# Reading an antibody interface on a cyanobacterial cupin

The target is a cupin from Cyanobacteriota, and the sequence shown may be just one domain of the protein.

Target sequence: MSERCLFRFGFIWIRQMSLLPGEATPWHYDLCHRITVVLQGHTLAIEYDDRMPTKNVTYKPVQIDWDKPSAHLHRAVNSSSEFYEELTIFFLDRPGLNPQPR

The site combines strands bearing aromatic side chains with loops that mix hydrophobic and charged residues. The binder is an antibody Fv, made of a heavy variable domain (VH) and a light one (VL).

Starting design: VH: QVQLQESGPGLVKPSETLSLTCTVSGYSIEFMDRFGWIRQPPGKGLEWIGSIDSEGYTSYNPSLKTRVTISVDTSKNQFSLKLSSVTAADTAVYYCAREYLDPDSFYVPYKPSGFIWGQGTMVTVSS VL: QSALTQPPSASGSPGQSVTISCTGTSSDIGLFDSVSWYQQHPGKAPKLMIYEVSKRPSGVPDRFSGSKSGNTASLTVSGLQAEDEADYYCSSHARYSRWVFGGGTKLTVL

The predicted pose of the binder on its target:
Amino acid sequence: MSERCLFRFGFIWIRQMSLLPGEATPWHYDLCHRITVVLQGHTLAIEYDDRMPTKNVTYKPVQIDWDKPSAHLHRAVNSSSEFYEELTIFFLDRPGLNPQPR
Amino acid sequence: QVQLQESGPGLVKPSETLSLTCTVSGYSIEFMDRFGWIRQPPGKGLEWIGSIDSEGYTSYNPSLKTRVTISVDTSKNQFSLKLSSVTAADTAVYYCAREYLDPDSFYVPYKPSGFIWGQGTMVTVSS
Amino acid sequence: QSALTQPPSASGSPGQSVTISCTGTSSDIGLFDSVSWYQQHPGKAPKLMIYEVSKRPSGVPDRFSGSKSGNTASLTVSGLQAEDEADYYCSSHARYSRWVFGGGTKLTVL
Repeated sequence: MSERCLFRFGFIWIRQMSLLPGEATPWHYDLCHRITVVLQGHTLAIEYDDRMPTKNVTYKPVQIDWDKPSAHLHRAVNSSSEFYEELTIFFLDRPGLNPQPR
Repeated sequence: QVQLQESGPGLVKPSETLSLTCTVSGYSIEFMDRFGWIRQPPGKGLEWIGSIDSEGYTSYNPSLKTRVTISVDTSKNQFSLKLSSVTAADTAVYYCAREYLDPDSFYVPYKPSGFIWGQGTMVTVSS
Repeated sequence: QSALTQPPSASGSPGQSVTISCTGTSSDIGLFDSVSWYQQHPGKAPKLMIYEVSKRPSGVPDRFSGSKSGNTASLTVSGLQAEDEADYYCSSHARYSRWVFGGGTKLTVL
């Protein structure tokens, strides 16, 4: 996985992320609401650690999705033969991210 | 500051159900937090019992799974443990815990980290 | 029958370094970078010393350090002090939403 911060100010964090064929994100939770904009690629496999079935997702060109926080440990795998690239806009002040107290 | 406090009976009879509550203070547990129960028999090591998140998703130690129920009540800022059919082997200090939220990895995505522990409460199983 | 194996004891003199190992299966410790270490003084609750293999919470001195190679994690305590005498436990997030612990190591400062 390749990852680059494009913008971070206030409660907004914008990240560019890419996966070569066969690459995966780290295993992670998502605490934020976010918008995902698919820039390249068509297919991801979402794998879950807790024995939930793998979710295969197919994207349209320049698909924009709203994604809610997730309590399941998971990773995204580029299961295709094509390069995958997305832009992710994180909303860090949303209730699902309001970490109690610092 | 966030604090965890265990409460419940310190003495439970064999074959009965052990019931404990953890009260969280210093913040609301409505928001994607994860919590656990861990026990320590006298003079022995730590054993993870199970975990729950603020949405009620649970996971349990396979060795205890048939006897364990963990629940969360967000309106009371509490989570709880029930362990059924107890024996002397269940005598231990019981800790509630929350998963540590790294201030620098506060932002998503984030990885499983570790536990911040309550003070513990001794539960003795005796007739 | 701890899922993670630690030596039952370790010792060192003041000012020296001691390393405590923690070994398990790929499923229990090898796949995730979720190893944590706890210090427990007698009669006290465990204290988080290391999380995510090598990170320290605020307030933990930098003489506590962690690492992992394959299926073995290590806690190193450098510059040993009398107050470091305690029980130390490793823990890991394991596959299938489990947490596993080591059996503990009693660290003695000579």

Residues are numbered sequentially along each chain, not by an antibody convention. Nothing here is measured: all structures and binding effects are computational predictions. In each round a script makes swaps in the current lead, the best design so far, and the variant is compared with that lead.

## Round 1

Problem: What do VH Gly26Tyr in CDR-H1 and VH Tyr107Asn in CDR-H3 do to the starting design?

Solution: Predicted binding is essentially unchanged, and the starting design stays the current lead. VH position 26 has no stable contact in either form. VH Tyr107 hydrogen-bonds to target Arg8 and packs against Arg8, Trp13 and Leu92, whereas the smaller Asn only grazes target Leu31 and Leu97. VH Met32 picks up target Tyr29. The ring's contacts appear dispensable in this setting.

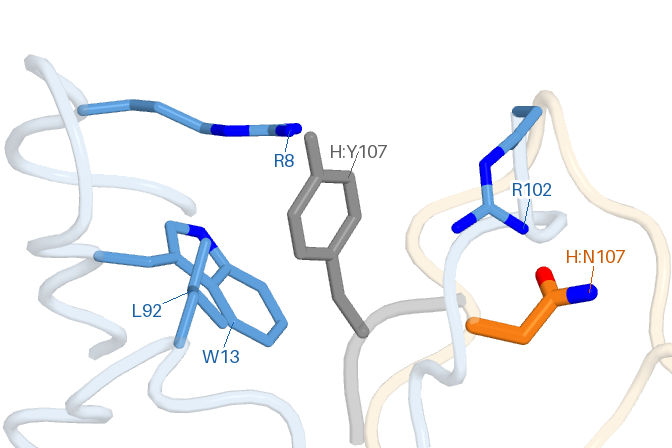
VH Tyr107Asn, with the old side chain gray, the new one orange and target Arg8, Trp13 and Leu92 blue. In every panel, a dashed line is a polar contact in that particular model; the description keeps to bonds found in a majority of the models.

## Round 2

Problem: How does the design fare with VH Arg34Tyr in CDR-H1 and VH Leu101Glu in CDR-H3?

Solution: Predicted affinity decreases sharply, so the lead stands. In the lead, VH Arg34 lies against target Tyr29 and VH Leu101 against target Pro99. The variant cannot be placed reliably, leaving its contacts unknown. A carboxylate may be a poor substitute for leucine beside a proline ring, but either swap could be responsible.

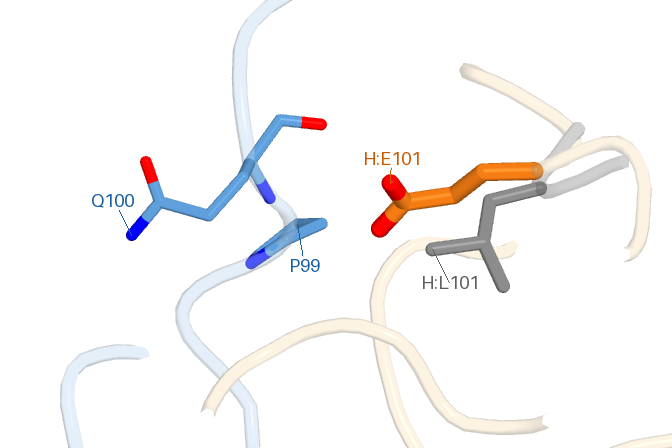
VH Leu101Glu near target Pro99 and Gln100, with the variant laid onto the earlier pose.

## Round 3

Problem: What follows from pairing VH Arg34Trp with VH Pro112Tyr in CDR-H3?

Solution: By the model, this variant is far less likely to bind and is dropped. Both original residues rest on target Tyr29, and VH Pro112 also meets target Leu73. No trustworthy pose emerges. Large rings may crowd this shared surface, and removing proline may loosen the loop.

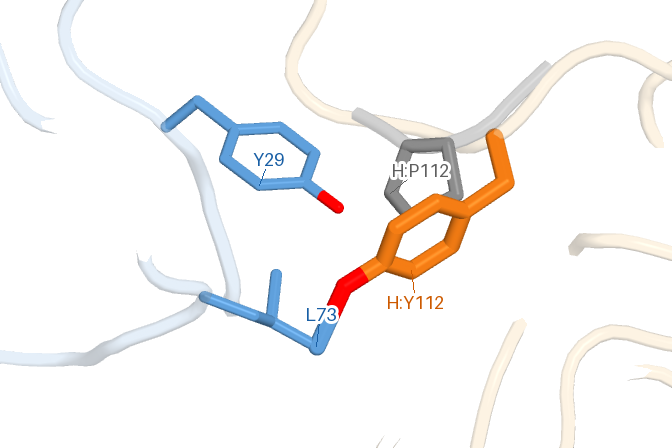
VH Pro112Tyr beside target Tyr29 and Leu73.

## Round 4

Problem: What is the effect of VH Phe31Leu in CDR-H1 with VH Phe106Met in CDR-H3?

Solution: Predicted binding stays about level, and the lead is kept. VH Phe31 packs against target Pro95; Leu instead meets target Pro69 and makes a backbone hydrogen bond to target Arg94, which also gains a salt bridge from VH Glu30. VH position 106 only brushes the target with either residue. Both swaps keep hydrophobic character, which may be why they are tolerated.

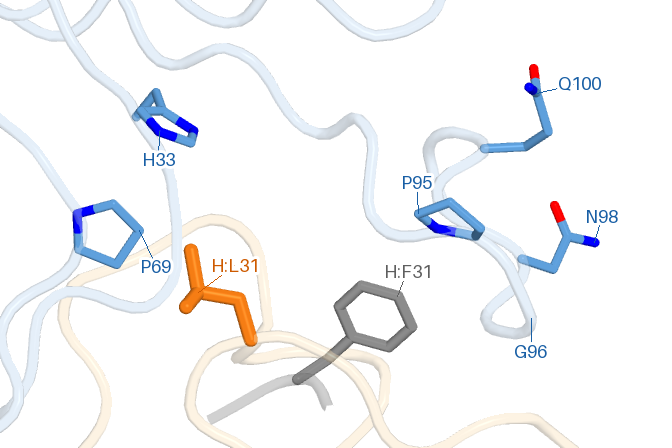
VH Phe31Leu among target His33, Pro69, Pro95 and Gly96.

## Round 5

Problem: How does CDR-L3 respond to VL Arg95Tyr and VL Ser97Asn?

Solution: The pair is predicted to impair binding severely and is not kept. In the lead, target Asp49 forms a salt bridge with VL Arg95 and a backbone hydrogen bond with VL Ser97. The variant's pose is uncertain. Tyr cannot supply the positive charge, and Asn needs more room than Ser, so both could disturb the hold on this aspartate.

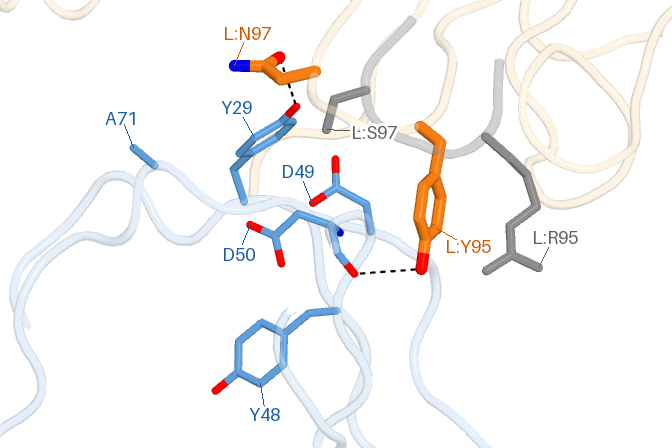
VL Arg95Tyr and VL Ser97Asn near target Tyr48, Asp49 and Asp50.

## Round 6

Problem: What happens when VL Phe32Leu in CDR-L1 accompanies VL Arg95Trp?

Solution: Predicted binding is reduced, leaving the lead in place. VL Phe32 covers target Trp27, Asp49 and Leu73, a surface that leucine may fill less well. Trp removes the charge that VL Arg95 offers target Asp49. These explanations are tentative because the model settles on no clear pose.

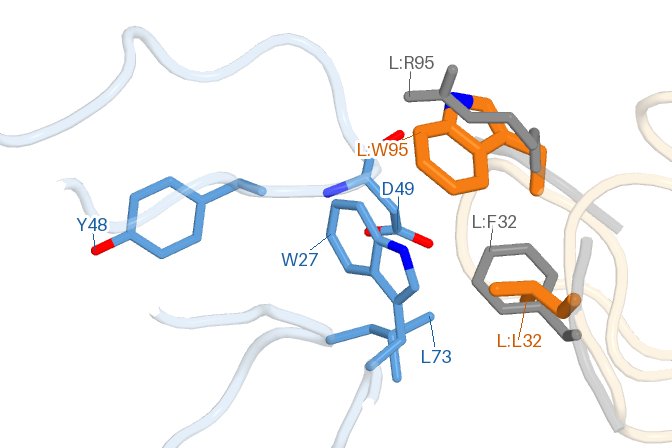
VL Phe32Leu and VL Arg95Trp with target Trp27, Asp49 and Leu73.

## Round 7

Problem: And if VL Arg95Trp comes with VH Phe106Pro instead?

Solution: This combination is expected to reduce affinity greatly and is discarded. VH Phe106 only skims target Leu97, but proline could bend CDR-H3 out of shape. The charge facing target Asp49 is again removed. With no dependable pose, neither explanation can be checked.

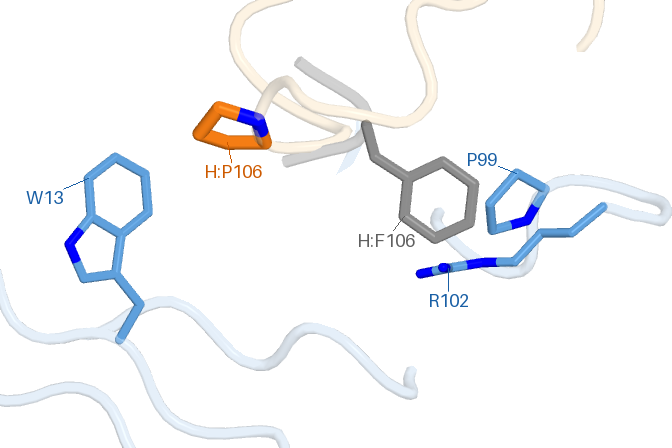
VH Phe106Pro near target Trp13, Pro99 and Arg102, with the variant laid onto the earlier pose.

## Round 8

Problem: What comes of VH Glu55Ile in CDR-H2 together with VH Leu101Asp?

Solution: Predicted affinity decreases, and the lead holds. The binder shifts: VH Ile55 packs against target Pro95, where Glu only grazed target Ala71, and VH Asp101 loses leucine's contact with target Pro99. VH Asp53 and Tyr107 find new partners, but VH Met32 leaves target Ser70 and Ala71, and VH Tyr57 leaves target His72. As in round 2, an acid at VH position 101 is a suspect.

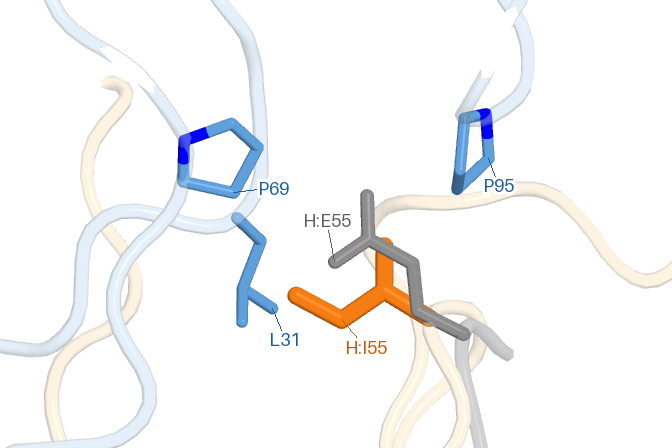
VH Glu55Ile near target Leu31, Pro69 and Pro95, with the old binder laid onto the new pose.

## Round 9

Problem: How do VH Met32Gly in CDR-H1 and VH Val108Tyr in CDR-H3 work together?

Solution: Predicted binding is improved, and this variant becomes the current lead. Gly gives up methionine's packing on target Leu31, Pro69, Ser70 and Ala71, keeping only a faint touch on Leu31. VH Val108 sat against target Asp30, Leu31, Cys32 and Phe90; the longer Tyr reaches target Trp13. VH Arg34 gains a hydrogen bond to target Tyr29. Aromatic packing may help, as may the room Gly frees, but the two are not separated.

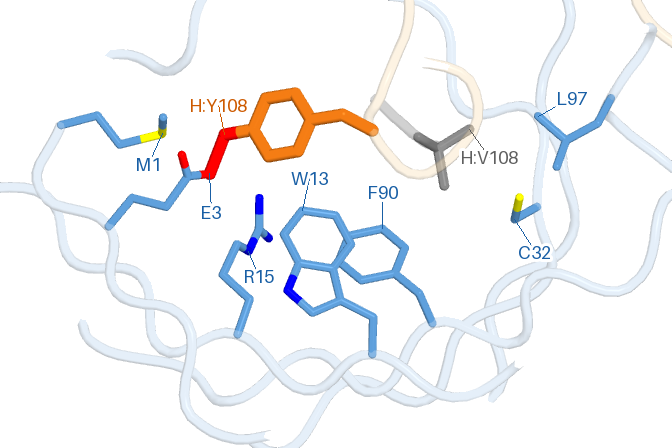
VH Val108Tyr with target Trp13, Cys32 and Phe90.

## Round 10

Problem: What do VH Phe106Pro and VL Leu31Arg, in CDR-L1, do to this lead?

Solution: The variant is less likely to bind, by the model, and is set aside. VL Leu31 only brushes target Trp27; Arg packs against it and forms a salt bridge with target Asp49. However, VL Arg95 loses its own bridge to that aspartate, so one partner simply replaces another. VH Pro106 loses a faint contact with target Cys32 and may also strain the loop.

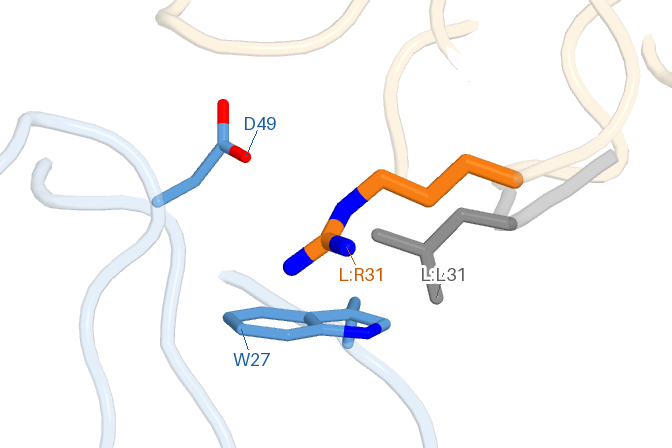
VL Leu31Arg beside target Trp27 and Asp49.

## Round 11

Problem: What results from the adjacent CDR-H3 swaps VH Pro109Gln and VH Tyr110Arg?

Solution: They are expected to enhance affinity and are carried forward in a new lead. Their own contacts persist: VH Gln109 rests on target His28, while VH Arg110 packs against target Leu31 and keeps the main-chain hydrogen bond with target Tyr29. The pose shifts, and VH Tyr108 gains a main-chain bond with target Leu31. VL Arg95 now bonds to the backbone of target Tyr48, and VL Tyr96 meets target Asp50. Releasing the proline may let CDR-H3 align better with the target's backbone.

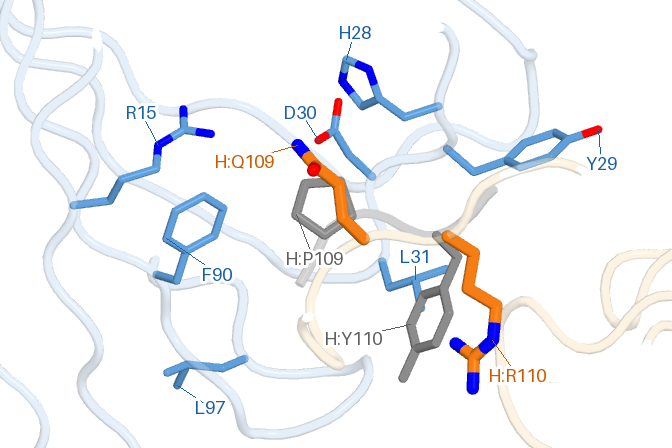
VH Pro109Gln and VH Tyr110Arg along target His28, Tyr29, Asp30 and Leu31.

## Round 12

Problem: How does the lead take VH Gly32Pro with VH Pro112Tyr?

Solution: Predicted binding is greatly reduced, and both swaps are dropped. VH Pro32 presses on target Leu31, which Gly only grazed. VH Tyr112 trades target Leu73 for Tyr29 as the binder shifts. VH Lys111 and VL Tyr96 gain packing, but VH Arg34 loses its packing on target Tyr29, and VL His93 lets go of target Asp49 and Leu73. Together with round 3, this suggests that compact proline suits VH position 112.

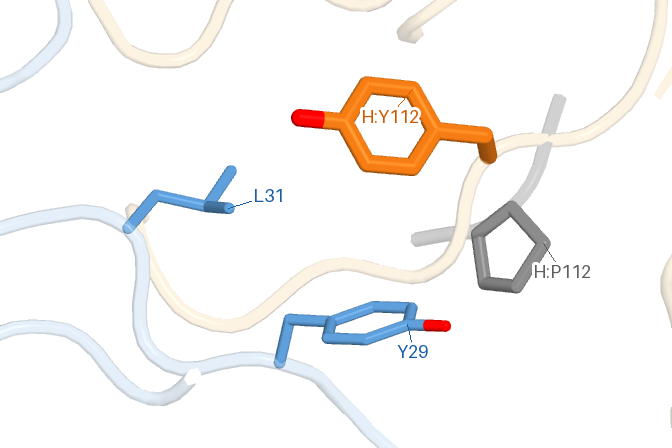
VH Pro112Tyr near target Tyr29 and Leu31, with the old binder laid onto the new pose.

## Round 13

Problem: What is the effect of VH Tyr108Leu and VH Lys111Arg, both in CDR-H3?

Solution: Predicted affinity decreases steeply, so the lead remains. VH Tyr108 packs against target Trp13 and Phe90 and bonds to the main chain of target Leu31; Leu exchanges all this for target Leu92. VH Arg111 meets target Pro26 just as Lys does. In the shifted pose, VH Gln109 bonds to target Arg15, but VL His93 and Arg95 lose hydrogen bonds to target Asp49 and Tyr48, respectively. The disturbance thus seems to spread across both chains.

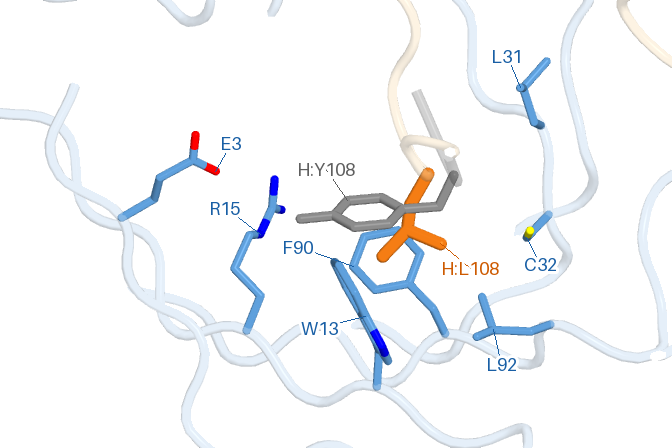
VH Tyr108Leu among target Trp13, Leu31, Phe90 and Leu92.

## Round 14

Problem: What happens with VH Phe31Leu and VH Tyr108Glu?

Solution: This pair is predicted to impair binding and is not adopted. VH Phe31 now spans target Leu31, Pro69 and Pro95, of which Leu retains only Pro95. VH Glu108 keeps tyrosine's contacts and adds target Cys32, while VH Phe106 and Gln109 also gain partners. Placing a charge against a largely nonpolar patch may cost more than those contacts return, and the leucine tolerated in round 4 may matter in this pose.

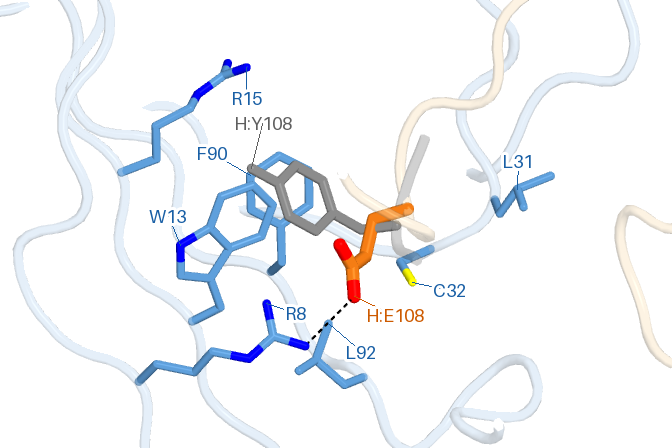
VH Tyr108Glu with target Trp13, Cys32 and Phe90.

## Round 15

Problem: How do VH Tyr108Phe and VH Arg110Met compare with the lead?

Solution: Predicted binding is reduced, and the lead is retained. Both new residues preserve the earlier packing and main-chain bonds, and VH Phe108 adds target Leu92. VH Phe31 gains target Ser70 and Ala71, while VL Tyr96 loses target Asp50. The contacts do not readily explain the result; the missing hydroxyl or positive charge may matter.

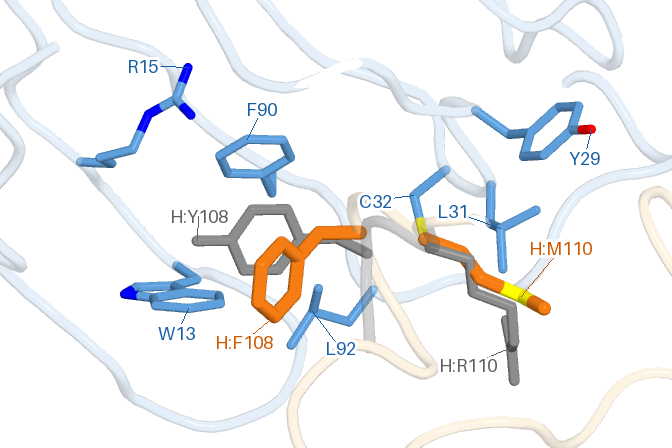
VH Tyr108Phe and VH Arg110Met near target Trp13, Tyr29, Leu31 and Phe90.

## Round 16

Problem: What follows from two serines, VH Phe31Ser and VH Tyr108Ser?

Solution: The model finds binding less likely, so neither is kept. VH Ser31 holds target Pro95 but loses Leu31 and Pro69. VH Ser108 keeps the main-chain bond and meets target Cys32 and Phe90, but misses Trp13. Despite gains by VH Phe106 and Gln109, VH Tyr107 leaves target Leu92, and VL Arg95 loses its bonds to the backbone of target Tyr48 and Asp49. Serine is probably too small to replace these rings.

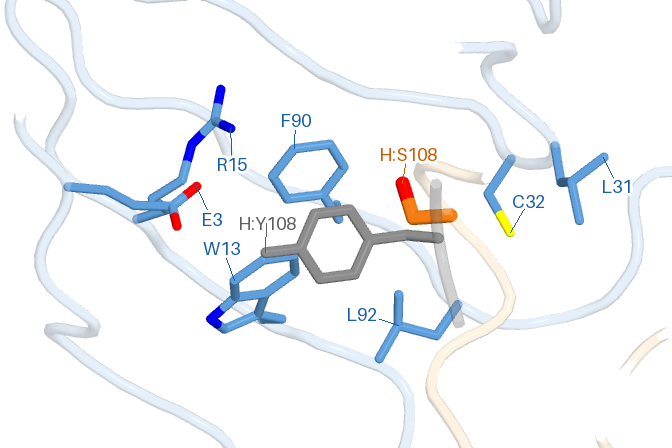
VH Tyr108Ser near target Trp13, Leu31, Cys32 and Phe90.

## Round 17

Problem: What do VH Lys111Trp and VL Ser97Asn do in combination?

Solution: They are expected to reduce affinity markedly, and the lead stands. The bulky VH Trp111 contacts target Trp27 in place of Pro26. VL Asn97 keeps the backbone hydrogen bond with target Asp49 but loses the further bond that Ser makes. VL His93 also releases that aspartate, and VH Tyr107 leaves target Trp13 and Leu92. As in round 5, the polar network around target Asp49 may be sensitive to Asn here.

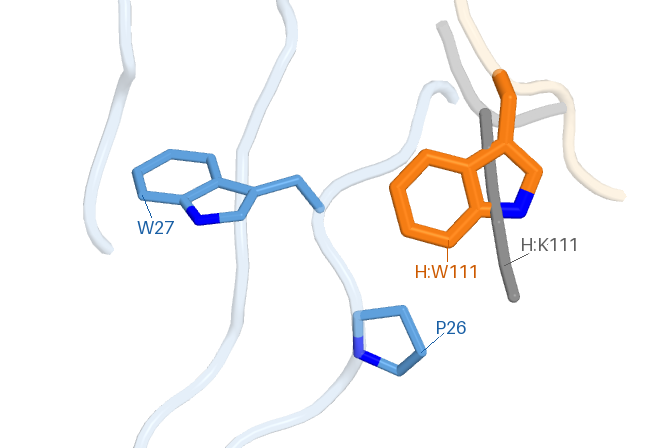
VH Lys111Trp beside target Pro26 and Trp27.

## Round 18

Problem: What is the result of VH Ile29Phe and VH Arg34Phe, both in CDR-H1?

Solution: Predicted affinity increases, making this the current lead. Neither phenylalanine has a stable target contact. The hydrogen bond and packing between VH Arg34 and target Tyr29 disappear, VH Phe31 leaves target Pro95, and VH Tyr107 leaves target Trp13. The contacts do not explain the gain, though better packing within VH is possible. Tyr and Trp at VH position 34 came with other swaps in an earlier lead, so rounds 2 and 3 do not rule out rings there.

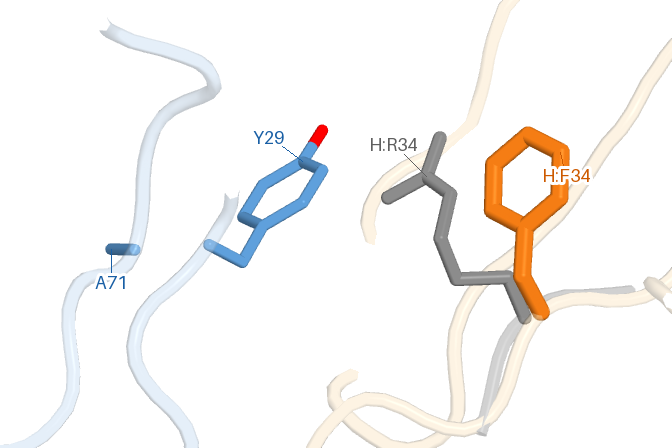
VH Arg34Phe with target Tyr29 and Ala71.

## The resulting design

The round 18 variant is the best overall, with a confidently modelled interface and predicted binding far better than at the start. It carries VH Ile29Phe, Met32Gly, Arg34Phe, Val108Tyr, Pro109Gln and Tyr110Arg, with VL unchanged.

Final design: VH: QVQLQESGPGLVKPSETLSLTCTVSGYSFEFGDFFGWIRQPPGKGLEWIGSIDSEGYTSYNPSLKTRVTISVDTSKNQFSLKLSSVTAADTAVYYCAREYLDPDSFYYQRKPSGFIWGQGTMVTVSS VL: QSALTQPPSASGSPGQSVTISCTGTSSDIGLFDSVSWYQQHPGKAPKLMIYEVSKRPSGVPDRFSGSKSGNTASLTVSGLQAEDEADYYCSSHARYSRWVFGGGTKLTVL

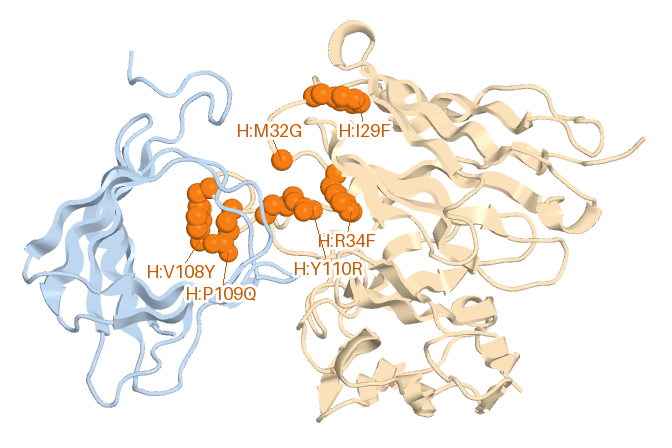
The whole final complex, with the target pale blue, the binder pale orange and side chains that differ from the start as orange spheres.

## What this target wants from a binder

Every swap comes paired with another, so preferences at single positions are inferences.

The predictions favor a CDR-H3 that pairs backbones with the target, VH position 108 with target Leu31 and VH position 110 with target Tyr29. Tyrosine is preferred at VH position 108, against target Trp13 and Phe90; variants with Leu, Glu, Phe or Ser all fall behind. The long polar side chains of VH Gln109 and Lys111 rest on target His28, VH Arg110 lies on target Tyr29 and Leu31, and compact VH Pro112 meets target Leu73.

In CDR-H1, the favored design has an acid, VH Glu30, opposite target Arg94, a ring, VH Phe31, on target Leu31, Pro69 and Gly96, and glycine at VH position 32.

For VL, the predictions favor the original residues: aromatic VL Phe32 against target Trp27, and VL His93, Tyr96 and Ser97 hydrogen-bonding with target Asp49. VL Arg95 has no steady contact in the final model, yet every variant with a ring there has lower predicted affinity.

The predictions also argue against acids at VH position 101, proline at VH position 106, tyrosine at VH position 112 and asparagine at VL position 97. Added contacts alone are a poor guide: here, modelled binding can fall as contacts appear and rise as they vanish.